# Designing a minibinder against a PilZ domain-containing protein

A tryptophan on a β-strand, with an arginine close by on either side, is the most distinctive residue of this binding site. The target is a PilZ domain-containing protein from Sphingomonadaceae, and the binder is a 79-residue minibinder. All structures and binding effects here are computed, not measured.

Target sequence: MSSRFQLHGEMIPRTVKRMFDERDEERVDAGSSTGVLALRKRNHVVSLLNLSRSGAMIRFAGEAHIGESVSLQLLDRGTIAGQVRWLRDGRMGISFAQPLE

Starting binder: SNFYKMLKSGSVDAVFDVNYLIYEKLDDKGDEKKIKELERLMNELEDKYPKYFDPFNPPKKVSDEFLDDFKKIIEKILN

This is the structural model for those sequences.
Amino acid sequence: MSSRFQLHGEMIPRTVKRMFDERDEERVDAGSSTGVLALRKRNHVVSLLNLSRSGAMIRFAGEAHIGESVSLQLLDRGTIAGQVRWLRDGRMGISFAQPLE
Amino acid sequence: SNFYKMLKSGSVDAVFDVNYLIYEKLDDKGDEKKIKELERLMNELEDKYPKYFDPFNPPKKVSDEFLDDFKKIIEKILN
């Protein structure tokens, strides 16, 4: 078992996995592959591509702006406040206001 | 209005806060051309300095080079 990423690309695109491979930060289990993004007073069911103590990567192709405040509702972790840090190719990177436990 | 004061610490959080405050000012004026220009320039900044846009384990401070480039964006957009 040489790779923690090898779900054979089923949940996490290979480019996203490469983006996270050299992180010091350990991944956190959200309990589900989906979450609820609260953005501009609207809720969106979104795919969770990755999750760590300091942030998340989600699939989201709607309108958003770098620096925008958001909340992310996770099944096993409740609602987490964060800020948009990255937007590309229908994906959003969120930095959490407070790290997950 | 106090953007440069907010940036004195060199905090990565301050950079993203200032970027969004500028976006809000442009949006209040309905200046969609400047909003698109700001988005383009921030994408270029990310391409040059990808680590500051990483949501996972981001640095807390930006380099002087990054900050100078970000201040040029502010000047271009607000001028």
């Amino acid at each position: 078992m040489s790779s923690r990423f090898q779900l054979h690309g089923e949940m996490i695109p290979r480019t996203v996995k490469r983006m996270f491979d050299e992180r010091d930060e350990e991944r956190v289990d959200a309990g589900s592959s989906t979450g609820v993004l609260a953005l501009r007073k609207r809720n969106h069911v979104v795919s969770l591509l990755n999750l760590s103590r300091s942030g998340a990567m989600i699939r989201f192709a709607g309108e958003a702006h770098i620096g925008e405040s958001v909340s992310l509702q996770l099944l096993d972790r409740g609602t987490i406040a964060g800020q948009v840090r990255w937007l590309r190719d229908g994906r959003m990177g969120i930095s959490f206001a407070q790290p997950l436990e | 209005s106090n953007f440069y004061k907010m940036l004195k610490s060199g905090s990565v959080d301050a950079v993203f806060d200032v970027n969004y405050l500028i976006y809000e000012k442009l949006d209040d004026k309905g200046d969609e051309k400047k909003i698109k220009e700001l988005e383009r320039l921030m994408n270029e900044l990310e391409d040059k300095y990808p680590k500051y846009f990483d949501p996972f384990n981001p640095p807390k401070k930006v380099s002087d080079e990054f900050l100078d480039d970000f201040k040029k964006i502010i000047e271009k957009i607000l001028n």

Each variant is built on, and compared with, the best design so far. Replacements are always in the binder.

## F16L

Binder F16, in helix 2, rests against target I66, G67 and R85. Were the binder to take on F16L, the predicted result would be a loss of binding.

Leucine touches target Q83 and R85, and binder Y52 gains a backbone hydrogen bond to that arginine. Losing the ring's reach toward target I66 and G67 probably outweighs these gains. F16 stays.

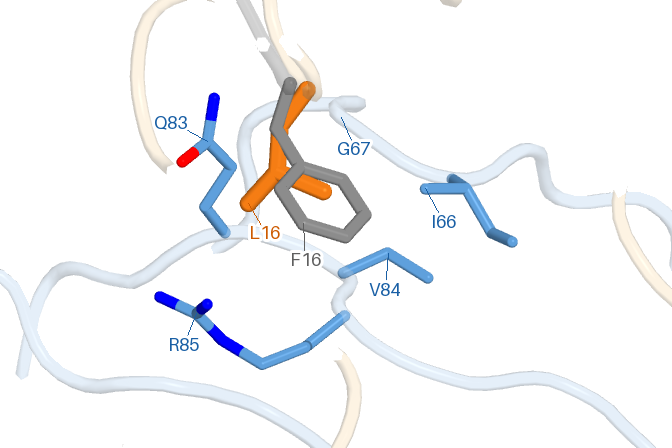
F16L, with the old side chain in gray, the new one in orange, and target I66, G67, Q83, V84 and R85 in blue. These views use one predicted model apiece and draw its polar contacts as dashes; the text follows the consensus of the predictions, so the two can differ.

## Y20I+F56L

Binder Y20, in helix 2, covers target H65, G67 and E68, while loop residue F56 lies against target R23, N50, S52, G55, A56 and M57. In this binder, Y20I+F56L is predicted to reduce binding sharply.

No reliable bound structure emerges, and the pair is dropped. Both target patches contain glycine, whose exposed backbone may suit flat rings better than branched chains, but neither replacement can be blamed alone.

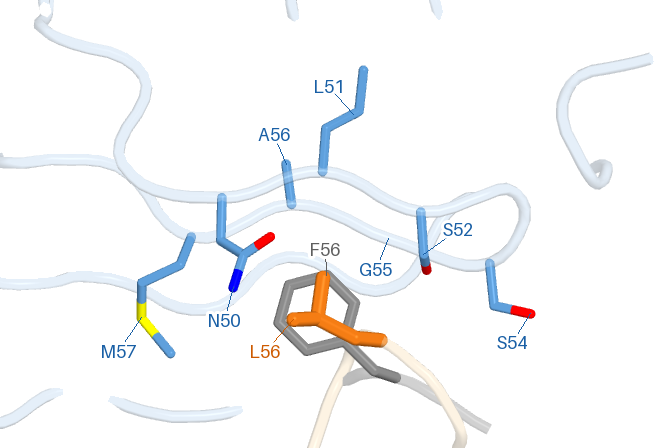
F56L beside target N50, L51, S52, S54, G55, A56 and M57.

## F16V+E46K

Binder F16 contacts target I66, G67 and R85. Binder E46, in helix 3, leans on and hydrogen-bonds to target W86, and forms a salt bridge with target R88. The computed verdict on F16V+E46K is strongly detrimental.

The binder cannot be placed with confidence. Valine may be too short, and lysine may repel the target's arginines. Neither is kept.

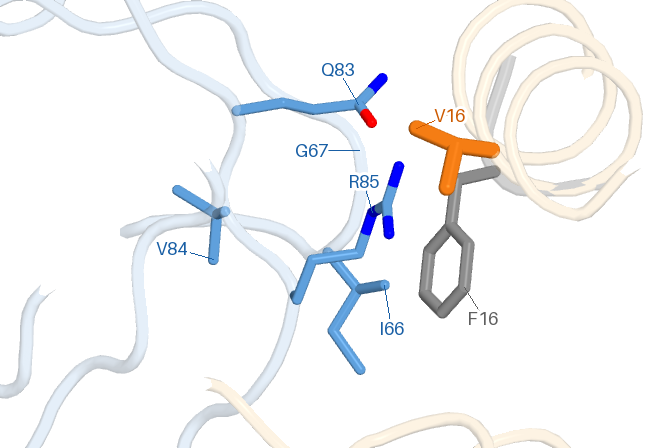
F16V, with the variant laid onto the earlier design's pose, near target I66, G67, Q83, V84 and R85.

## N43I+E46R

In helix 3, binder N43 only grazes target R88, while E46 engages target W86 and R88. Predicted binding under N43I+E46R is severely impaired.

The model is too uncertain to show contacts. Repulsion between the new arginine and target R88 is plausible, although the isoleucine may contribute. Both are discarded.

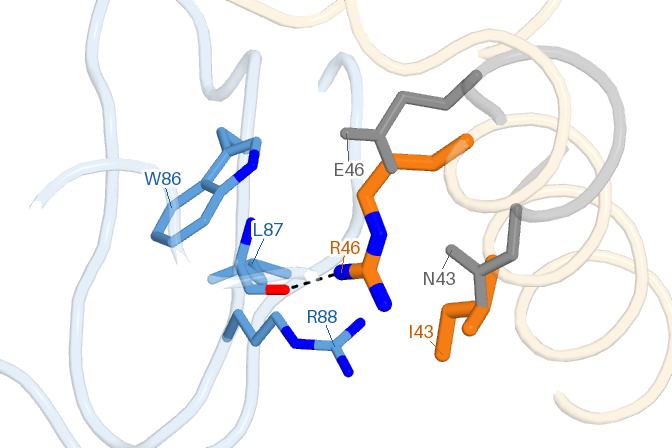
N43I+E46R beside target W86, L87 and R88.

## F53W+N57L

In the binder's loop, F53 touches target I66, and N57 makes a backbone hydrogen bond with target S54. Once F53W+N57L is introduced, the design is expected to become a much weaker binder.

There is no dependable pose to interpret. The larger indole may not fit, or leucine may disturb the loop. The starting design stands.

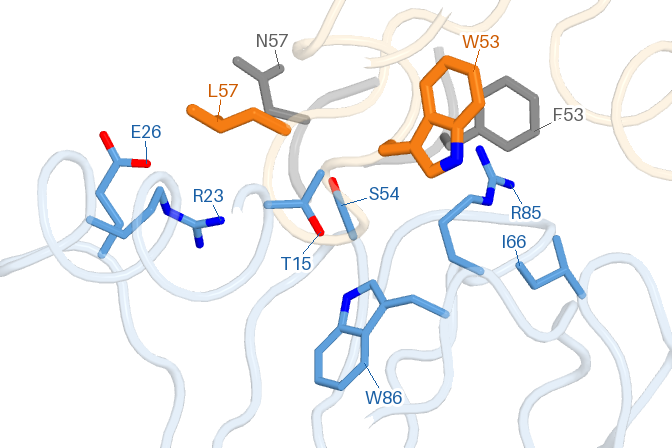
F53W+N57L with target residues including R23, S54, I66, R85 and W86.

## N43Q+F56V

Binder N43 brushes target R88, and F56 fills the patch around target G55. The N43Q+F56V variant should, by prediction, bind far less tightly than the best design so far.

Its placement is unresolved, and it is set aside. Two poor variants now share the loss of the F56 ring, which suggests that it matters, though neither isolates it.

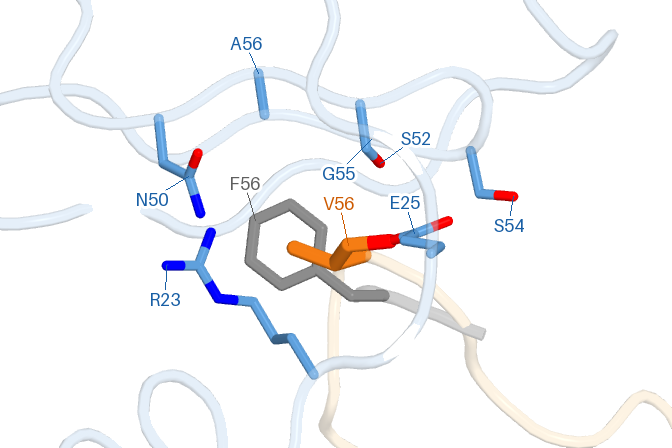
F56V near target R23, E25, N50, S52, S54, G55 and A56.

## I22V+N57K

Binder I22, in helix 2, has no lasting target contact, and N57 has its backbone hydrogen bond with target S54. Were the binder to take on I22V+N57K, the predicted result would be essentially no change in binding.

Neither new residue holds the target steadily. Binder N43 and P55 gain packing with target R88 and S95, respectively. Meanwhile, binder E46 loses its hydrogen bond to target W86, F53 leaves target I66, and F56 leaves target R23. These shifts may cancel, and the bond at position 57 appears dispensable. The pair is not adopted.

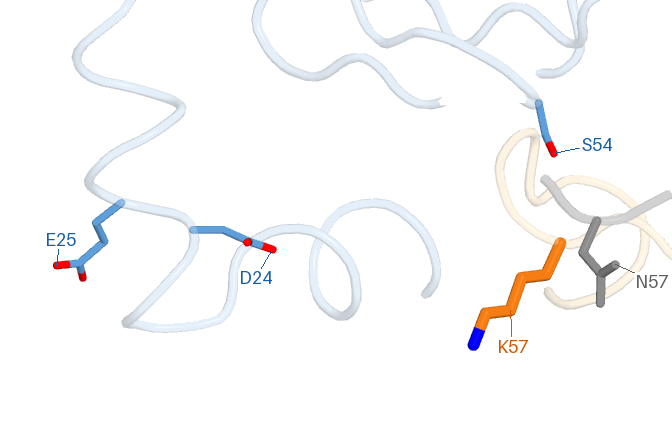
N57K near target D24, E25 and S54.

## V12A

Binder V12, in helix 2, makes only glancing contact with target R85. In this binder, V12A boosts predicted binding.

Alanine touches that arginine just as lightly, and binder F56 loses contact with target R23, so the contacts do not explain the gain. Alanine's greater preference for helices may help. V12A is carried forward.

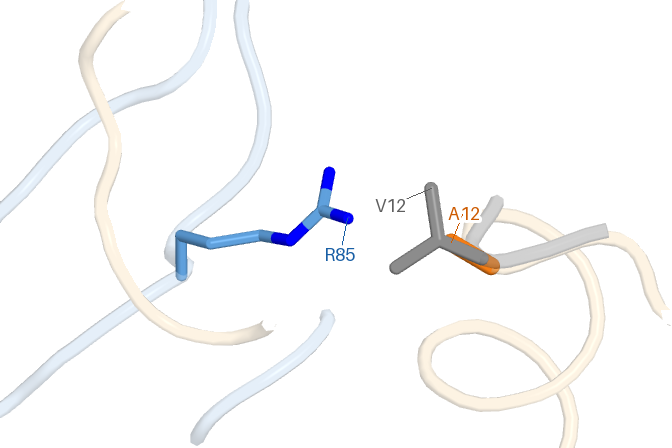
V12A beside target R85.

## E46Q+F56A

Binder E46 engages target W86 and R88, while F56 now covers target N50, L51, S52, G55, A56 and M57. For E46Q+F56A, the computed verdict is detrimental.

Glutamine still lies against target W86 but lacks the hydrogen bond and salt bridge. Alanine merely skims target S52 and S54. Binder F53 also loses target I66, and N57 its bond to target S54. Emptying the phenylalanine's patch is a likely cost, but the two effects cannot be separated. Neither replacement is kept.

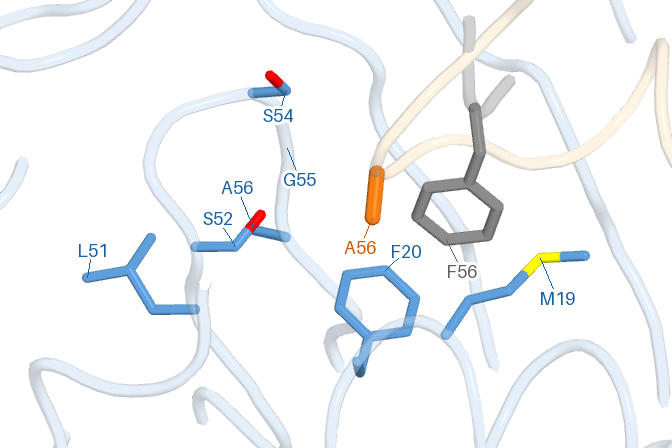
F56A with target residues including L51, S52, S54, G55 and A56.

## E24K+E46H

Binder E24, in helix 2, has no persistent target contact. Binder E46 has its packing and hydrogen bond with target W86 and its salt bridge with target R88. Modelled binding under E24K+E46H is greatly improved.

Lysine makes no steady contact either, and histidine keeps only the packing against target W86. Elsewhere, binder N19 and M42 settle against target I66, Y23 gains a hydrogen bond to target R40, and F53 leaves target I66.

A compact, largely neutral ring may suit a tryptophan flanked by arginines. However, E24K also changes the binder's charge, so the credit belongs to the pair. Both join V12A in the best design so far.

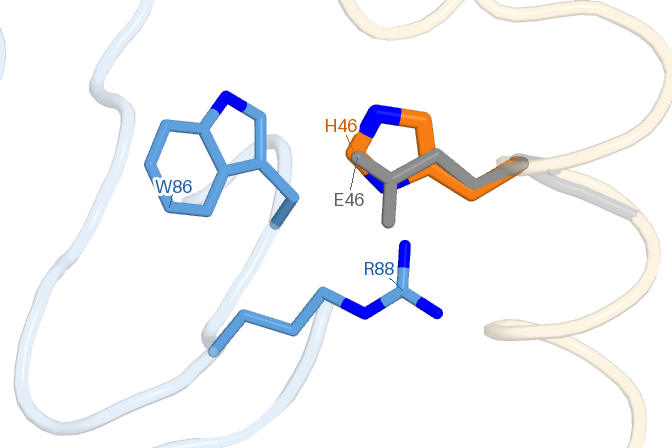
E46H, with the old binder laid onto the new pose, beside target W86 and R88.

## D17Y+N43M

Binder D17, in helix 2, hydrogen-bonds to target Q83, and N43 now rests against target R88. Once D17Y+N43M is introduced, the design becomes a far weaker binder in the prediction.

Both new side chains scarcely reach those partners, and binder N19 loses its packing with target I66. Short polar residues may fit these positions better than bulkier ones. The pair is rejected.

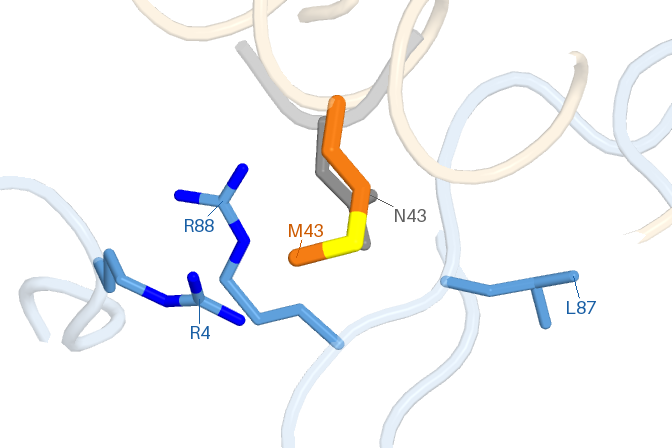
N43M near target R4, L87 and R88.

## K29E

Binder K29, in helix 2, has no stable partner on the target. The K29E variant is expected to bind about as well as the best design so far.

Glutamate finds no partner either, which probably explains why the charge reversal is tolerated. K29 stays.

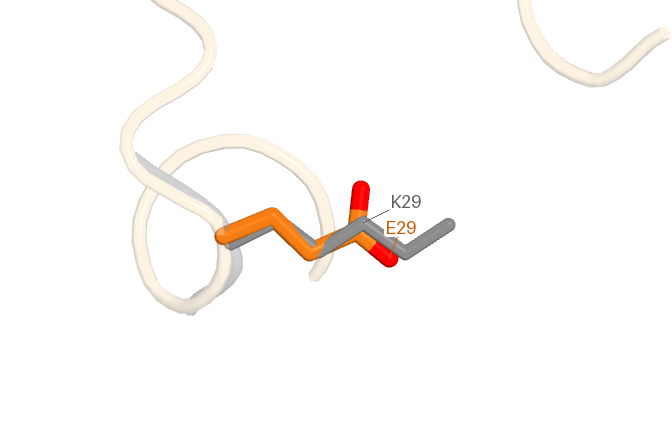
K29E, with no target residue close enough to draw.

## D13S+F53Y

Binder D13, in helix 2, forms a salt bridge with target R85, and F53 now lies against target W86. Were the binder to take on D13S+F53Y, the predicted result would be a large loss of binding.

Tyrosine keeps the packing and adds a backbone hydrogen bond to target W86, but serine loses hold of the target. Three hydrogen bonds also disappear: binder N19 to target I66, Y23 to target R40, and E39 to target H65. The salt bridge may help position the helices, though tyrosine could also shift them. Neither replacement is retained.

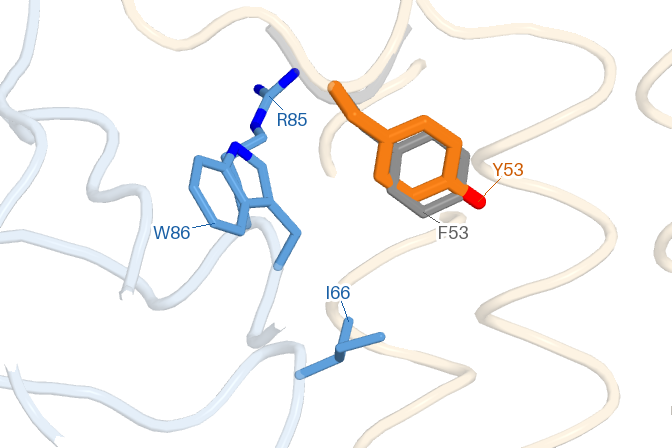
F53Y beside target I66, R85 and W86.

## N19I+Y20S

In helix 2, binder N19 touches target I66 and hydrogen-bonds to its backbone, while Y20 covers target H65, G67 and E68. In this binder, N19I+Y20S greatly reduces predicted binding.

Isoleucine keeps the packing, but its side chain cannot hydrogen-bond. Serine contacts only target G67, bonding to its backbone. Binder Y23 loses its hydrogen bonds to target R40 and H65, and M42 leaves target I66. Binder N43 gains a backbone hydrogen bond to target R88 and F53 returns to target I66, apparently too little compensation. The variant is dropped.

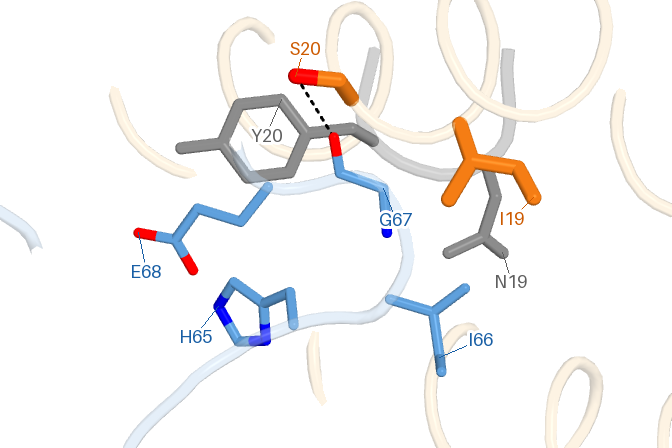
N19I+Y20S beside target H65, I66, G67 and E68.

## K8A

Binder K8, in helix 1, makes no sustained target contact. The computed verdict on K8A is inconsequential.

Alanine also stays off the interface, so there is probably little to gain or lose. K8 remains.

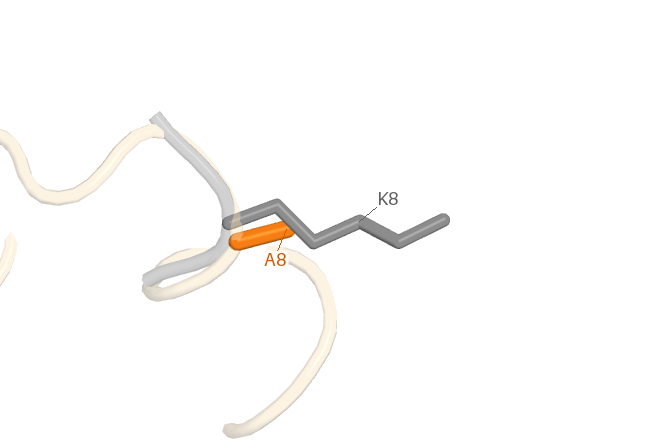
K8A, with no target residue near enough to show.

## E32K

Binder E32, in helix 3, has no regular contact with the target. Predicted binding under E32K is preserved.

Lysine adds none, suggesting that charge here matters little. The replacement is not carried forward.

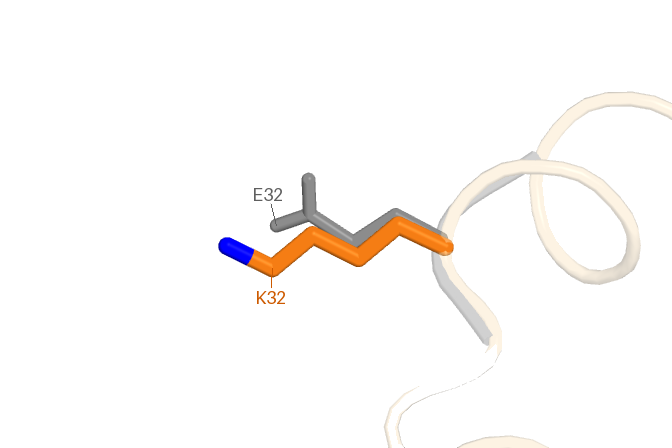
E32K, with no target residue within drawing range.

## V12A+E24K+E46H

The best design overall carries V12A+E24K+E46H. It is predicted to bind far better than the start, with a confidently modelled interface.

Final binder: SNFYKMLKSGSADAVFDVNYLIYKKLDDKGDEKKIKELERLMNELHDKYPKYFDPFNPPKKVSDEFLDDFKKIIEKILN

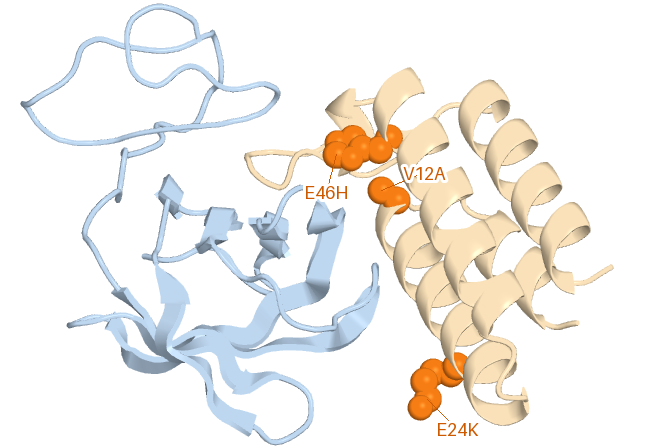
The final complex, with the target pale blue, the binder pale orange, and side chains that differ from the start as orange spheres.

## What this target wants from a binder

The predictions favor aromatic rings over the target's glycine-containing patches: binder F16 and Y20 around target H65 to E68, and F56 around target G55. They also favor binder H46 and F53 against target W86, although histidine's benefit is seen only together with E24K. At binder position 12, alanine is preferred to valine.

Polar contacts complete the favored interface. Binder aspartates D13 and D47 pair with target R85 and R88. Binder D17, N19, Y23 and E39 supply hydrogen bonds to target Q83, the I66 backbone, R40 and H65. Binder M42, N43 and P55 add packing.

The predictions argue against shrinking the rings at binder positions 16, 20 and 56, placing lysine or arginine at 46, enlarging F53, or giving up the polar contacts at 13, 17 and 19. Of these cautions, only the one for position 16 rests on a single replacement; the others come from pairs. The charge changes tried at binder positions 8, 29 and 32 leave predicted binding about the same.